# Reading a nanobody interface with nitrate reductase

A lysine projects from a helix of nitrate reductase from Hyphomicrobiales, placing a positive charge beside exposed strands and loops. This surface is our target, and the binder is a nanobody. Every structure and outcome here is computed, with nothing measured in a lab.

Target sequence, possibly a single domain: MTKFDNPFAPKFSRLKVKSSEIKGWVRELLSLPDDTPITVAELACRDEGCPDIETVIGVLEPDKPIVKFRLHSTMTEVTKSAVAEATGTKV

Starting nanobody: QWQLVESGGGLVQAGGSLRLSCTASGFIVGIYANGWYRQTAGNEREWVAFIDHDGDTNYADSVKGRFTISRDNAKNTVYLQMNSLKPEDTAVYYCAAYDMYYDKLSWGQGTPVTVSS

Here is the predicted structure of the unmutated complex.
């Protein structure tokens, strides 16, 4: 059985896969517990010199201040290296 | 100015169920993640459940398998379904919303839940 590509499949499925991948990288790089809440979204960037879209990561560890990381790229362009740089960790 | 309003708390016997609701009122702008927290007297707030804006959920170990967080975006409402309640679940329950755009965490007023043995 050959693969069948559905031309009407929404691009959302690719973003959800990428979002999960980014969350996995964040958990690994920051050594977070498996159940630590993480949110990832593309937002309109308001900074001077920023692209129109940025990827924002929020880490909501219990009983700690929310930690936010910003990447000046779309979600699909985010790499593990970019996450490591944004979080101040090395791959 | 908008605010979060919890409802659905009360007195219930151990083994029973309650559903908490949290409705955002007023004008809302941004992308939200939502959570439920609880607090007993003399203690810090304890995280209970979280739902990301993409629908992924996380739970504290103490409630996993018993509590379910869900969201109805059309109604601006977040729910916490609490099943198999235990006396140790007795607390004031707070909903929270994290606005990723403005980097702001907002809290509801709290709704008390008492689970009698």
């Amino acid at each position: 059985m050959t693969k069948f590509d559905n031309p009407f499949a929404p691009k959302f499925s690719r973003l959800k896969v990428k979002s999960s991948e980014i969350k996995g990288w964040v958990r690994e790089l920051l050594s977070l517990p498996d159940d630590t809440p993480i949110t990832v979204a593309e937002l309109a960037c308001r900074d001077e010199g920023c692209p129109d879209i940025e990827t924002v990561i929020g880490v909501l560890e219990p009983d700690k201040p929310i930690v936010k990381f910003r990447l000046h790229s779309t979600m699909t362009e985010v790499t593990k290296s970019a996450v490591a740089e944004a979080t101040g960790t090395k791959v | 100015q908008w605010q979060l309003v919890e409802s659905g708390g009360g007195l219930v016997q151990a083994g029973g169920s309650l559903r908490l609701s949290c409705t955002a009122s007023g004008f809302i702008v941004g992308i939200y993640a939502n959570g439920w927290y609880r607090q007993t007297a003399g203690n810090e707030r304890e995280w209970v459940a979280f739902i990301d804006h993409d629908g992924d959920t996380n739970y504290a170990d103490s409630v996993k398998g018993r509590f379910t967080i869900s969201r109805d975006n059309a109604k601006n409402t977040v729910y916490l379904q609490m099943n198999s309640l235990k006396p140790e679940d007795t607390a004031v329950y707070y909903c929270a919303a994290y606005d990723m755009y403005y980097d702001k965490l907002s809290w509801g007023q709290g709704t008390p839940v008492t689970v009698s043995s």

Numbering is sequential along each chain, without an antibody scheme. Substitutions are always in the binder, and each design is compared with the parent sequence, the best so far.

## 1. Position 102

Binder Tyr102, in CDR3, has no stable target contact. Where does tyrosine 102 to aspartate land relative to the parent sequence?

Prediction: Above it, and the substitution is carried forward. Asp102 grazes target Arg46, while binder Tyr101 gains packing on Leu43 and hydrogen bonds with Ala44 and Lys68. Charge attraction may help settle the loop.

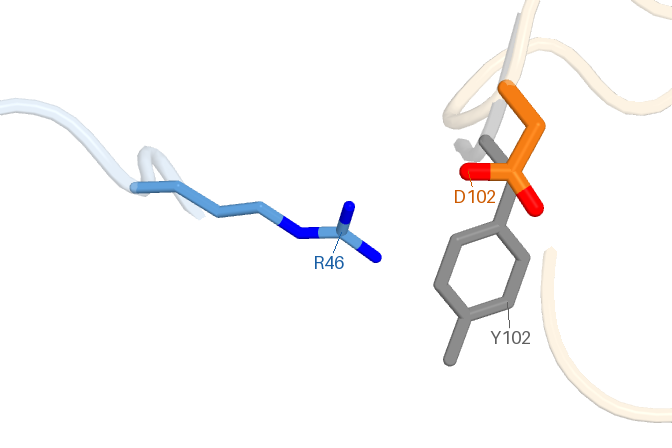
Tyrosine 102 (gray) to aspartate (orange), with target Arg46 (blue). In every panel, a dashed line is a polar contact in that particular model; the discussion ignores those that don't recur across predictions.

## 2. Positions 100 and 105

In CDR3, Met100 touches target Thr39, Val40, Ala41 and Val56, and Leu105 touches Ile66. Do methionine 100 to leucine and leucine 105 to tryptophan strengthen, weaken or preserve binding?

Prediction: They weaken it greatly, leaving no reliable pose. Branching or bulk may fit the strands poorly, but neither substitution is tested alone.

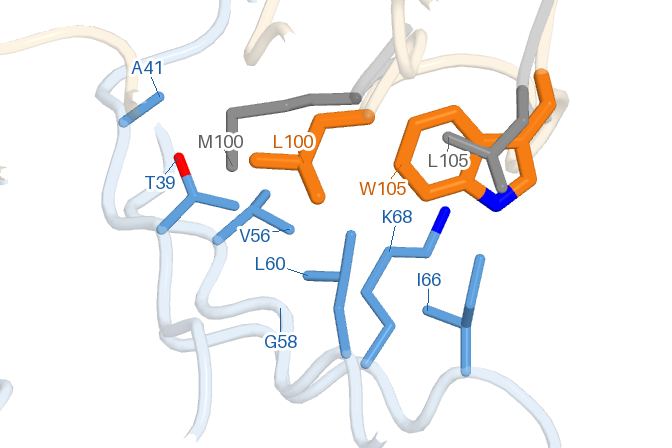
Methionine 100 to leucine and leucine 105 to tryptophan, with target Thr39, Val56 and Ile66.

## 3. Positions 31 and 58

CDR1's Ile31 touches target Leu43, while CDR2's Asn58 touches Pro37 and hydrogen-bonds to Asp35's backbone. How do isoleucine 31 to leucine and asparagine 58 to aspartate affect affinity?

Prediction: Affinity falls sharply, and the binder's placement is uncertain. Repulsion from target Asp35 could contribute.

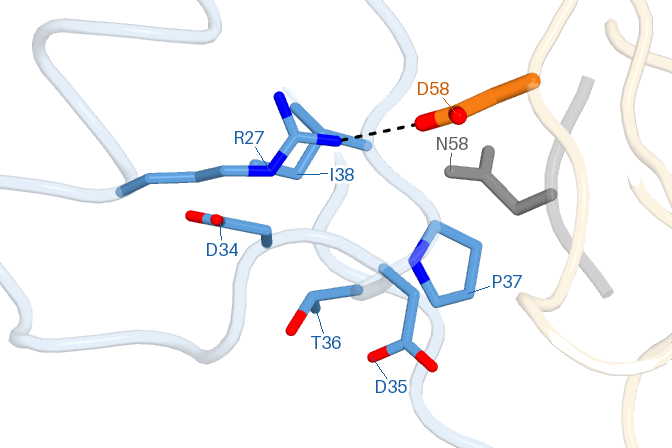
Asparagine 58 to aspartate, with target Asp34, Asp35 and Pro37.

## 4. Positions 29 and 34

Neither Val29 nor Asn34 in CDR1 consistently touches the target. Would valine 29 to leucine and asparagine 34 to valine help or hurt?

Prediction: They help, and both join the parent sequence. Neither new residue makes steady contact. Binder Asp54 gains packing on target Lys16 and binder Met100 loses Ala41, which does not clearly explain the gain.

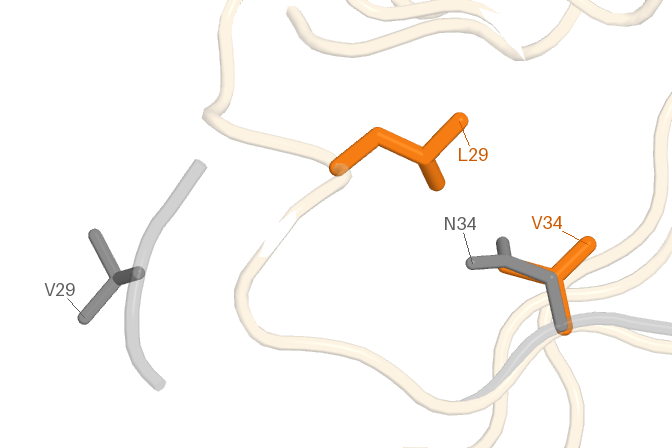
Valine 29 to leucine and asparagine 34 to valine, with the old binder overlaid on the new pose.

## 5. Positions 50 and 58

In CDR2, Phe50 rests on target Pro37 and Ile38, and Asn58 on Asp35 and Pro37. Where does phenylalanine 50 to methionine with asparagine 58 to leucine rank?

Prediction: Far below the parent sequence. Leu58 adds target Thr36, but Met50 keeps only Pro37, and the binder's framework loses contacts with Pro62 and Asp35. Losing the flat ring may unsettle this patch.

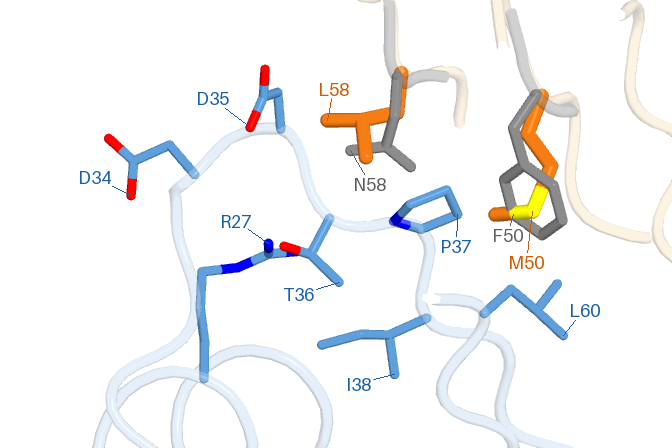
Phenylalanine 50 to methionine and asparagine 58 to leucine, with target Asp35, Pro37 and Ile38.

## 6. Position 50

Binder Phe50 covers target Pro37 and Ile38. Where does phenylalanine 50 to valine land on its own?

Prediction: Far below the parent sequence, with no dependable pose. Valine is probably too short to replace an aromatic ring against proline.

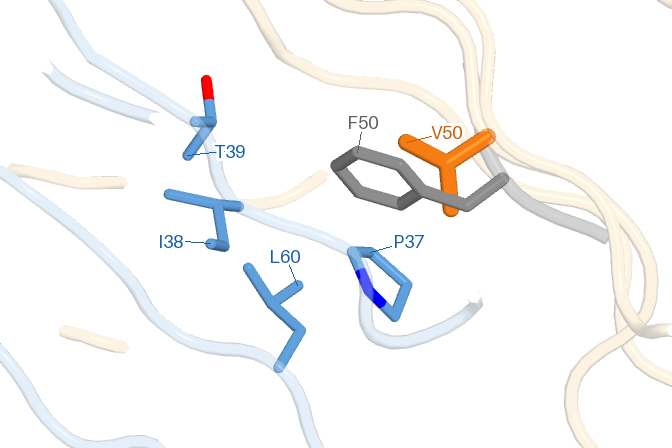
Phenylalanine 50 to valine, with target Pro37 and Ile38.

## 7. Position 100

Binder Met100 now lies against target Thr39, Val56 and Ile57. Does methionine 100 to glutamate strengthen, weaken or preserve binding?

Prediction: It weakens binding severely, and no convincing complex forms. Burying a charge on this largely nonpolar patch is probably costly.

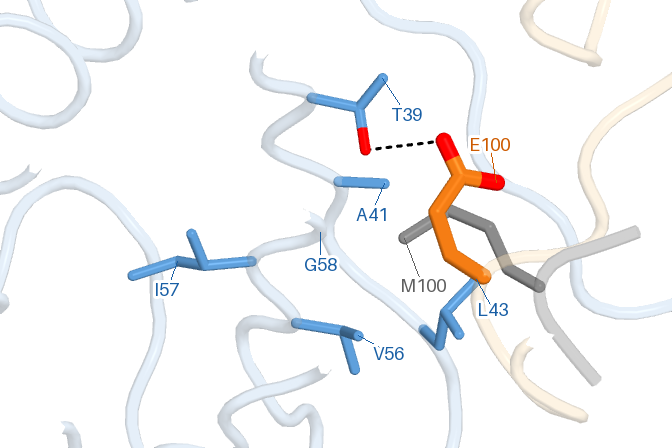
Methionine 100 to glutamate, with target Thr39, Val56 and Ile57.

## 8. Positions 54 and 59

In CDR2, Asp54 forms salt bridges with target Lys16 and Lys23 and hydrogen-bonds to Ser19, while Tyr59 brushes Asp35. How do aspartate 54 to glutamate and tyrosine 59 to tryptophan affect affinity?

Prediction: Affinity drops steeply. Trp59 still brushes target Asp35, while Glu54 keeps Ser19 but loses the lysines. Reach may matter as well as charge.

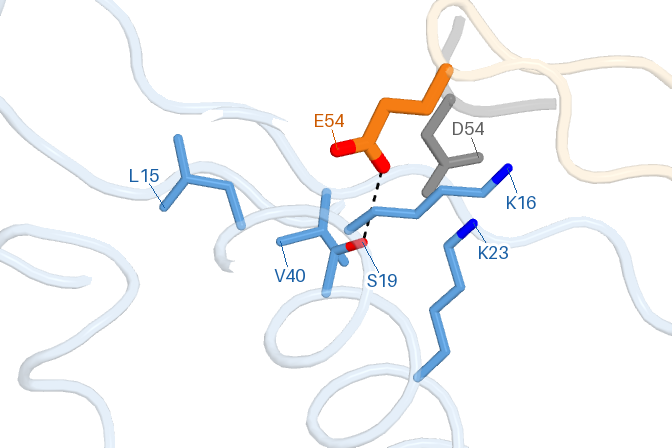
Aspartate 54 to glutamate, with target Lys16, Ser19 and Lys23.

## 9. Positions 50 and 105

Binder Phe50 meets target Pro37 and Ile38, and binder Leu105 skims Leu60 and Ile66. Would phenylalanine 50 to leucine and leucine 105 to methionine help or hurt?

Prediction: They hurt badly. Both new residues reach target Leu60, but binder His53 loses its hydrogen bond to Val40's backbone. The added contacts may reflect a shifted, poorer fit.

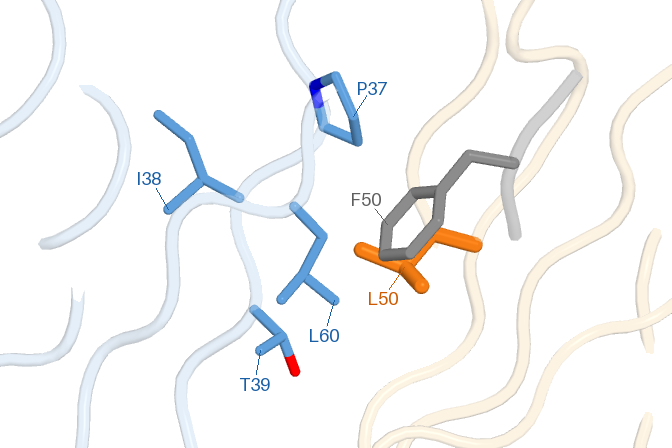
Phenylalanine 50 to leucine, with target Pro37, Ile38 and Leu60.

## 10. Positions 54 and 101

Binder Asp54 pairs with target Lys16 and Lys23, and binder Tyr101 contacts Leu43, Ala44 and Arg46. What do aspartate 54 to leucine and tyrosine 101 to glutamate do to affinity?

Prediction: They lower it greatly. Leu54 leans on target Phe12, Leu15 and Lys16, while Glu101 makes only glancing contacts. Lost salt bridges and lost ring packing could both matter.

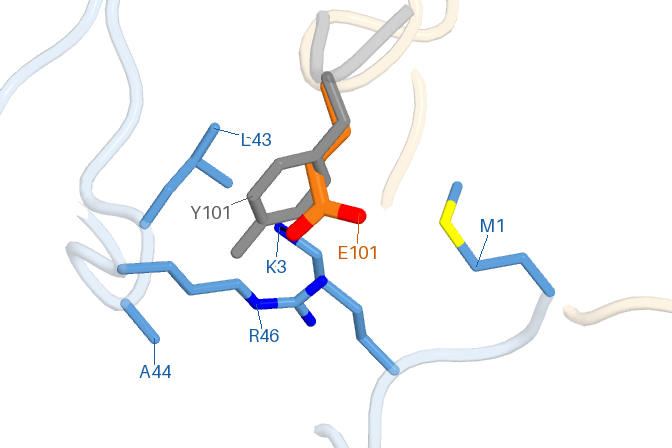
Tyrosine 101 to glutamate, with target Leu43, Ala44 and Arg46.

## 11. Position 105

Binder Leu105 lightly contacts target Leu60 and Ile66. Where does leucine 105 to tyrosine land?

Prediction: Below the parent sequence. Tyr105 sits against target Ile66, and the contacts offer no clear explanation.

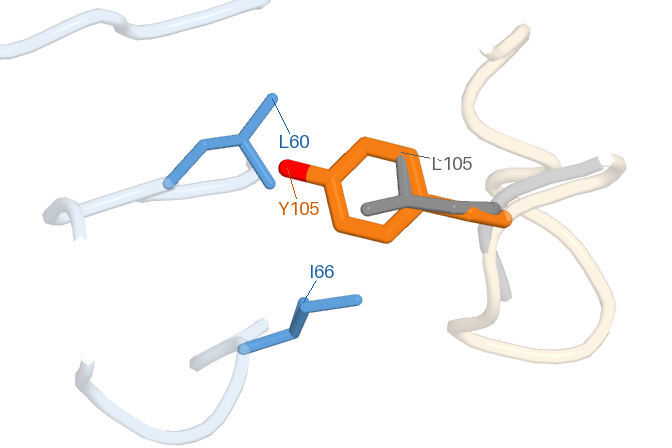
Leucine 105 to tyrosine, with target Leu60 and Ile66.

## 12. Position 59

Binder Tyr59 just reaches target Asp35. Does tyrosine 59 to glycine strengthen, weaken or preserve binding?

Prediction: It weakens binding. The faint contact persists, but binder Asn58 loses target Pro37, perhaps because glycine loosens the backbone.

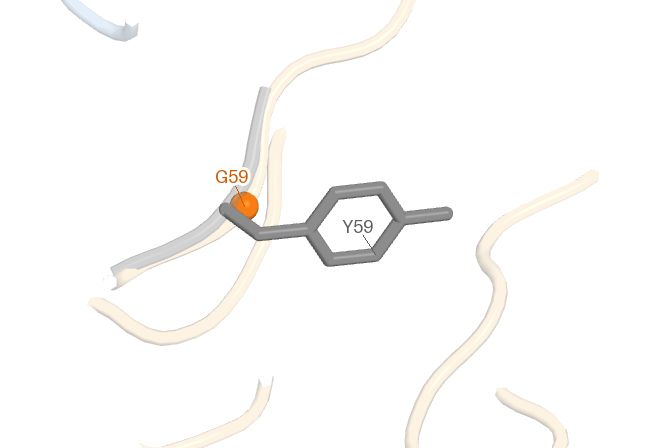
Tyrosine 59 to glycine, with no target residue near enough to draw.

## 13. Positions 50 and 56

In CDR2, Phe50 touches target Pro37 and Ile38, and Asp56 pairs with Lys16 and Lys23. How do phenylalanine 50 to methionine and aspartate 56 to tyrosine affect affinity?

Prediction: Affinity decreases sharply. Met50 moves to target Thr39 and Leu60, and Tyr56 lies against Phe12, Leu15 and Lys16. This packing apparently cannot replace the original ring contacts and salt bridges.

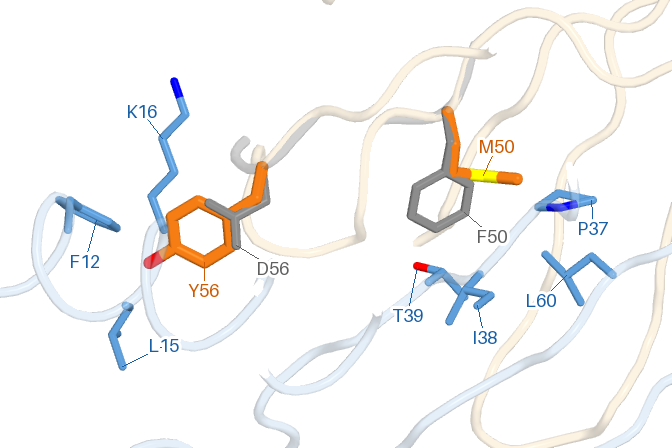
Phenylalanine 50 to methionine and aspartate 56 to tyrosine, with target Lys16 and Pro37 and the old binder overlaid on the new pose.

## 14. Positions 58 and 59

Binder Asn58 touches target Asp35 and Pro37, and its neighbor Tyr59 grazes Asp35. Would asparagine 58 to aspartate and tyrosine 59 to threonine help or hurt?

Prediction: They hurt severely, leaving the pose unresolved. Charge repulsion and removal of the ring are both plausible causes.

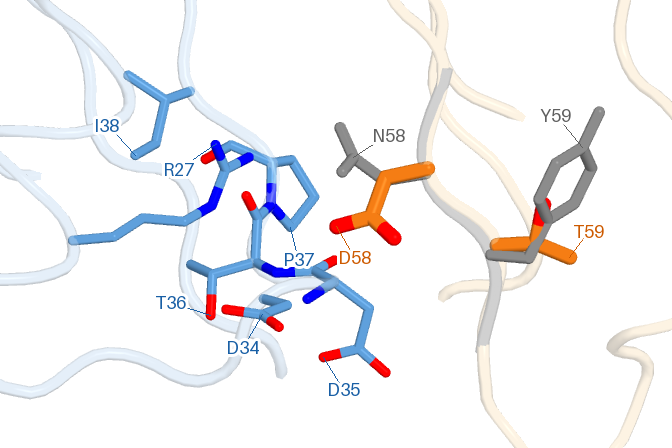
Asparagine 58 to aspartate and tyrosine 59 to threonine, overlaid on the earlier pose with target Asp35 and Pro37.

## 15. Positions 58 and 98

Binder Asn58 meets target Asp35 and Pro37, while CDR3's Tyr98 spans Thr39, Leu60 and Ile66. What do asparagine 58 to tyrosine and tyrosine 98 to leucine do to affinity?

Prediction: They lower it. Tyr58 hydrogen-bonds to the backbone of target Ile38, but Leu98 retains only Ile66. The lost coverage may outweigh the new bond.

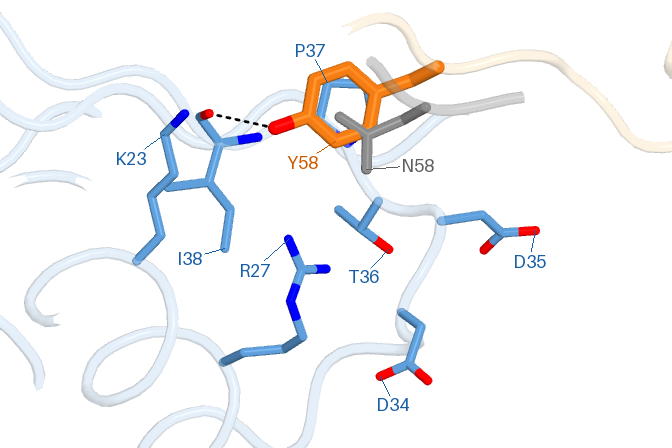
Asparagine 58 to tyrosine, with target Thr36, Pro37 and Ile38.

## 16. Position 58

Binder Asn58 rests on target Asp35 and Pro37. Where does asparagine 58 to serine land?

Prediction: On par, and the parent sequence stays. Ser58 keeps those contacts and hydrogen-bonds to Asp35's backbone, though binder Asp56 loses its salt bridge to target Lys16. A small, neutral polar residue seems sufficient.

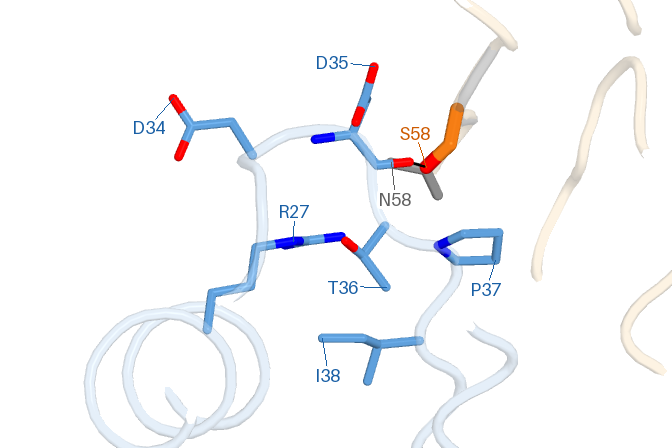
Asparagine 58 to serine, with target Asp35 and Pro37.

## 17. Positions 50 and 98

Binder Phe50 covers target Pro37 and Ile38, and binder Tyr98 covers Thr39, Leu60 and Ile66. Do phenylalanine 50 to aspartate and tyrosine 98 to tryptophan strengthen, weaken or preserve binding?

Prediction: They weaken it greatly, with no trustworthy pose. Aspartate probably suits the nonpolar patch poorly, and tryptophan's share is unknown.

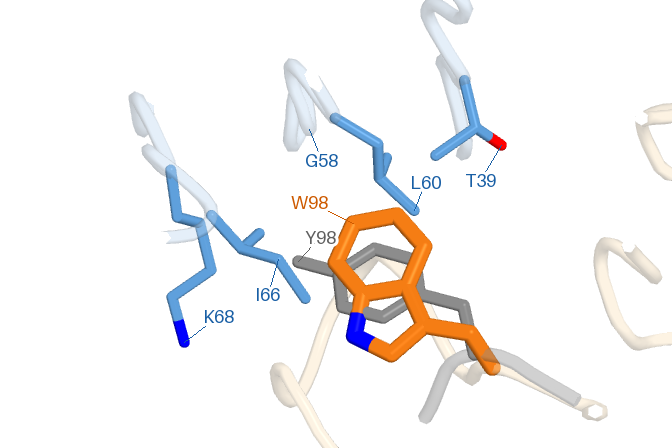
Tyrosine 98 to tryptophan, overlaid on the earlier pose with target Thr39, Leu60 and Ile66.

## 18. Positions 52 and 58

In CDR2, Asp52 pairs with target Lys23 and hydrogen-bonds to Thr39, while Asn58 touches Asp35 and Pro37. How do aspartate 52 to asparagine and asparagine 58 to aspartate affect affinity?

Prediction: Affinity falls steeply, and the binder cannot be reliably placed. Net charge is unchanged, but moving an acid from beside a lysine to beside an aspartate likely trades attraction for repulsion.

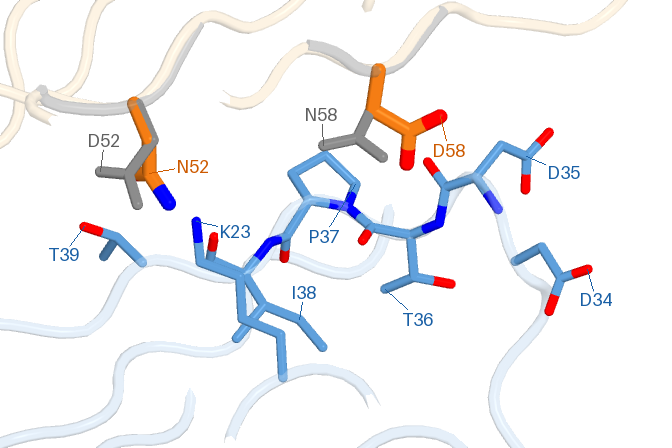
Aspartate 52 to asparagine and asparagine 58 to aspartate, overlaid on the earlier pose with target Lys23, Asp35 and Thr39.

## What this target wants

Design 4 is the best overall, carrying valine 29 to leucine, asparagine 34 to valine and tyrosine 102 to aspartate. It is predicted to bind far better than the start, with moderate confidence in its interface.

Final sequence: QWQLVESGGGLVQAGGSLRLSCTASGFILGIYAVGWYRQTAGNEREWVAFIDHDGDTNYADSVKGRFTISRDNAKNTVYLQMNSLKPEDTAVYYCAAYDMYDDKLSWGQGTPVTVSS

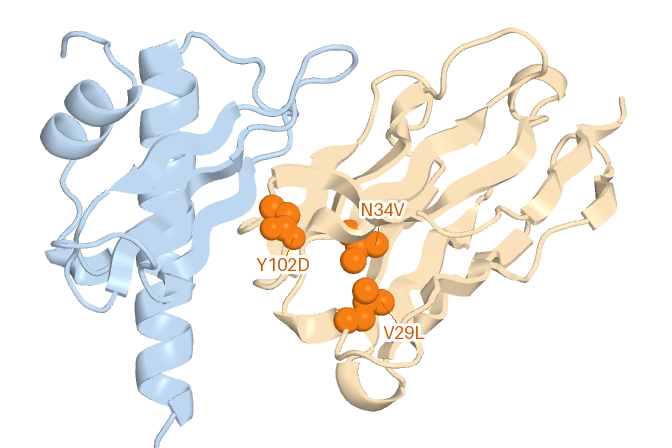
The final complex, with the target pale blue, the binder pale orange and the substituted side chains as orange spheres.

The predictions favor short acidic side chains at binder positions 52, 54 and 56, facing the target's helical lysines, although each is changed only alongside another position. They also favor aspartate over tyrosine at 102, near target Arg46.

For packing, they favor binder Phe50 against target Pro37 and Ile38, and binder Met100 on the strands. Paired substitutions suggest keeping the binder's Tyr98 and Tyr101 rings too. Binder Tyr59, Leu105 and the Leu29 and Val34 pair are preferred despite little direct contact, and position 58 does best with asparagine or serine.

The predictions argue against removing the ring at binder position 50, placing an acid at 100 or, less certainly, at 58, and trading the salt bridges for extra nonpolar contact.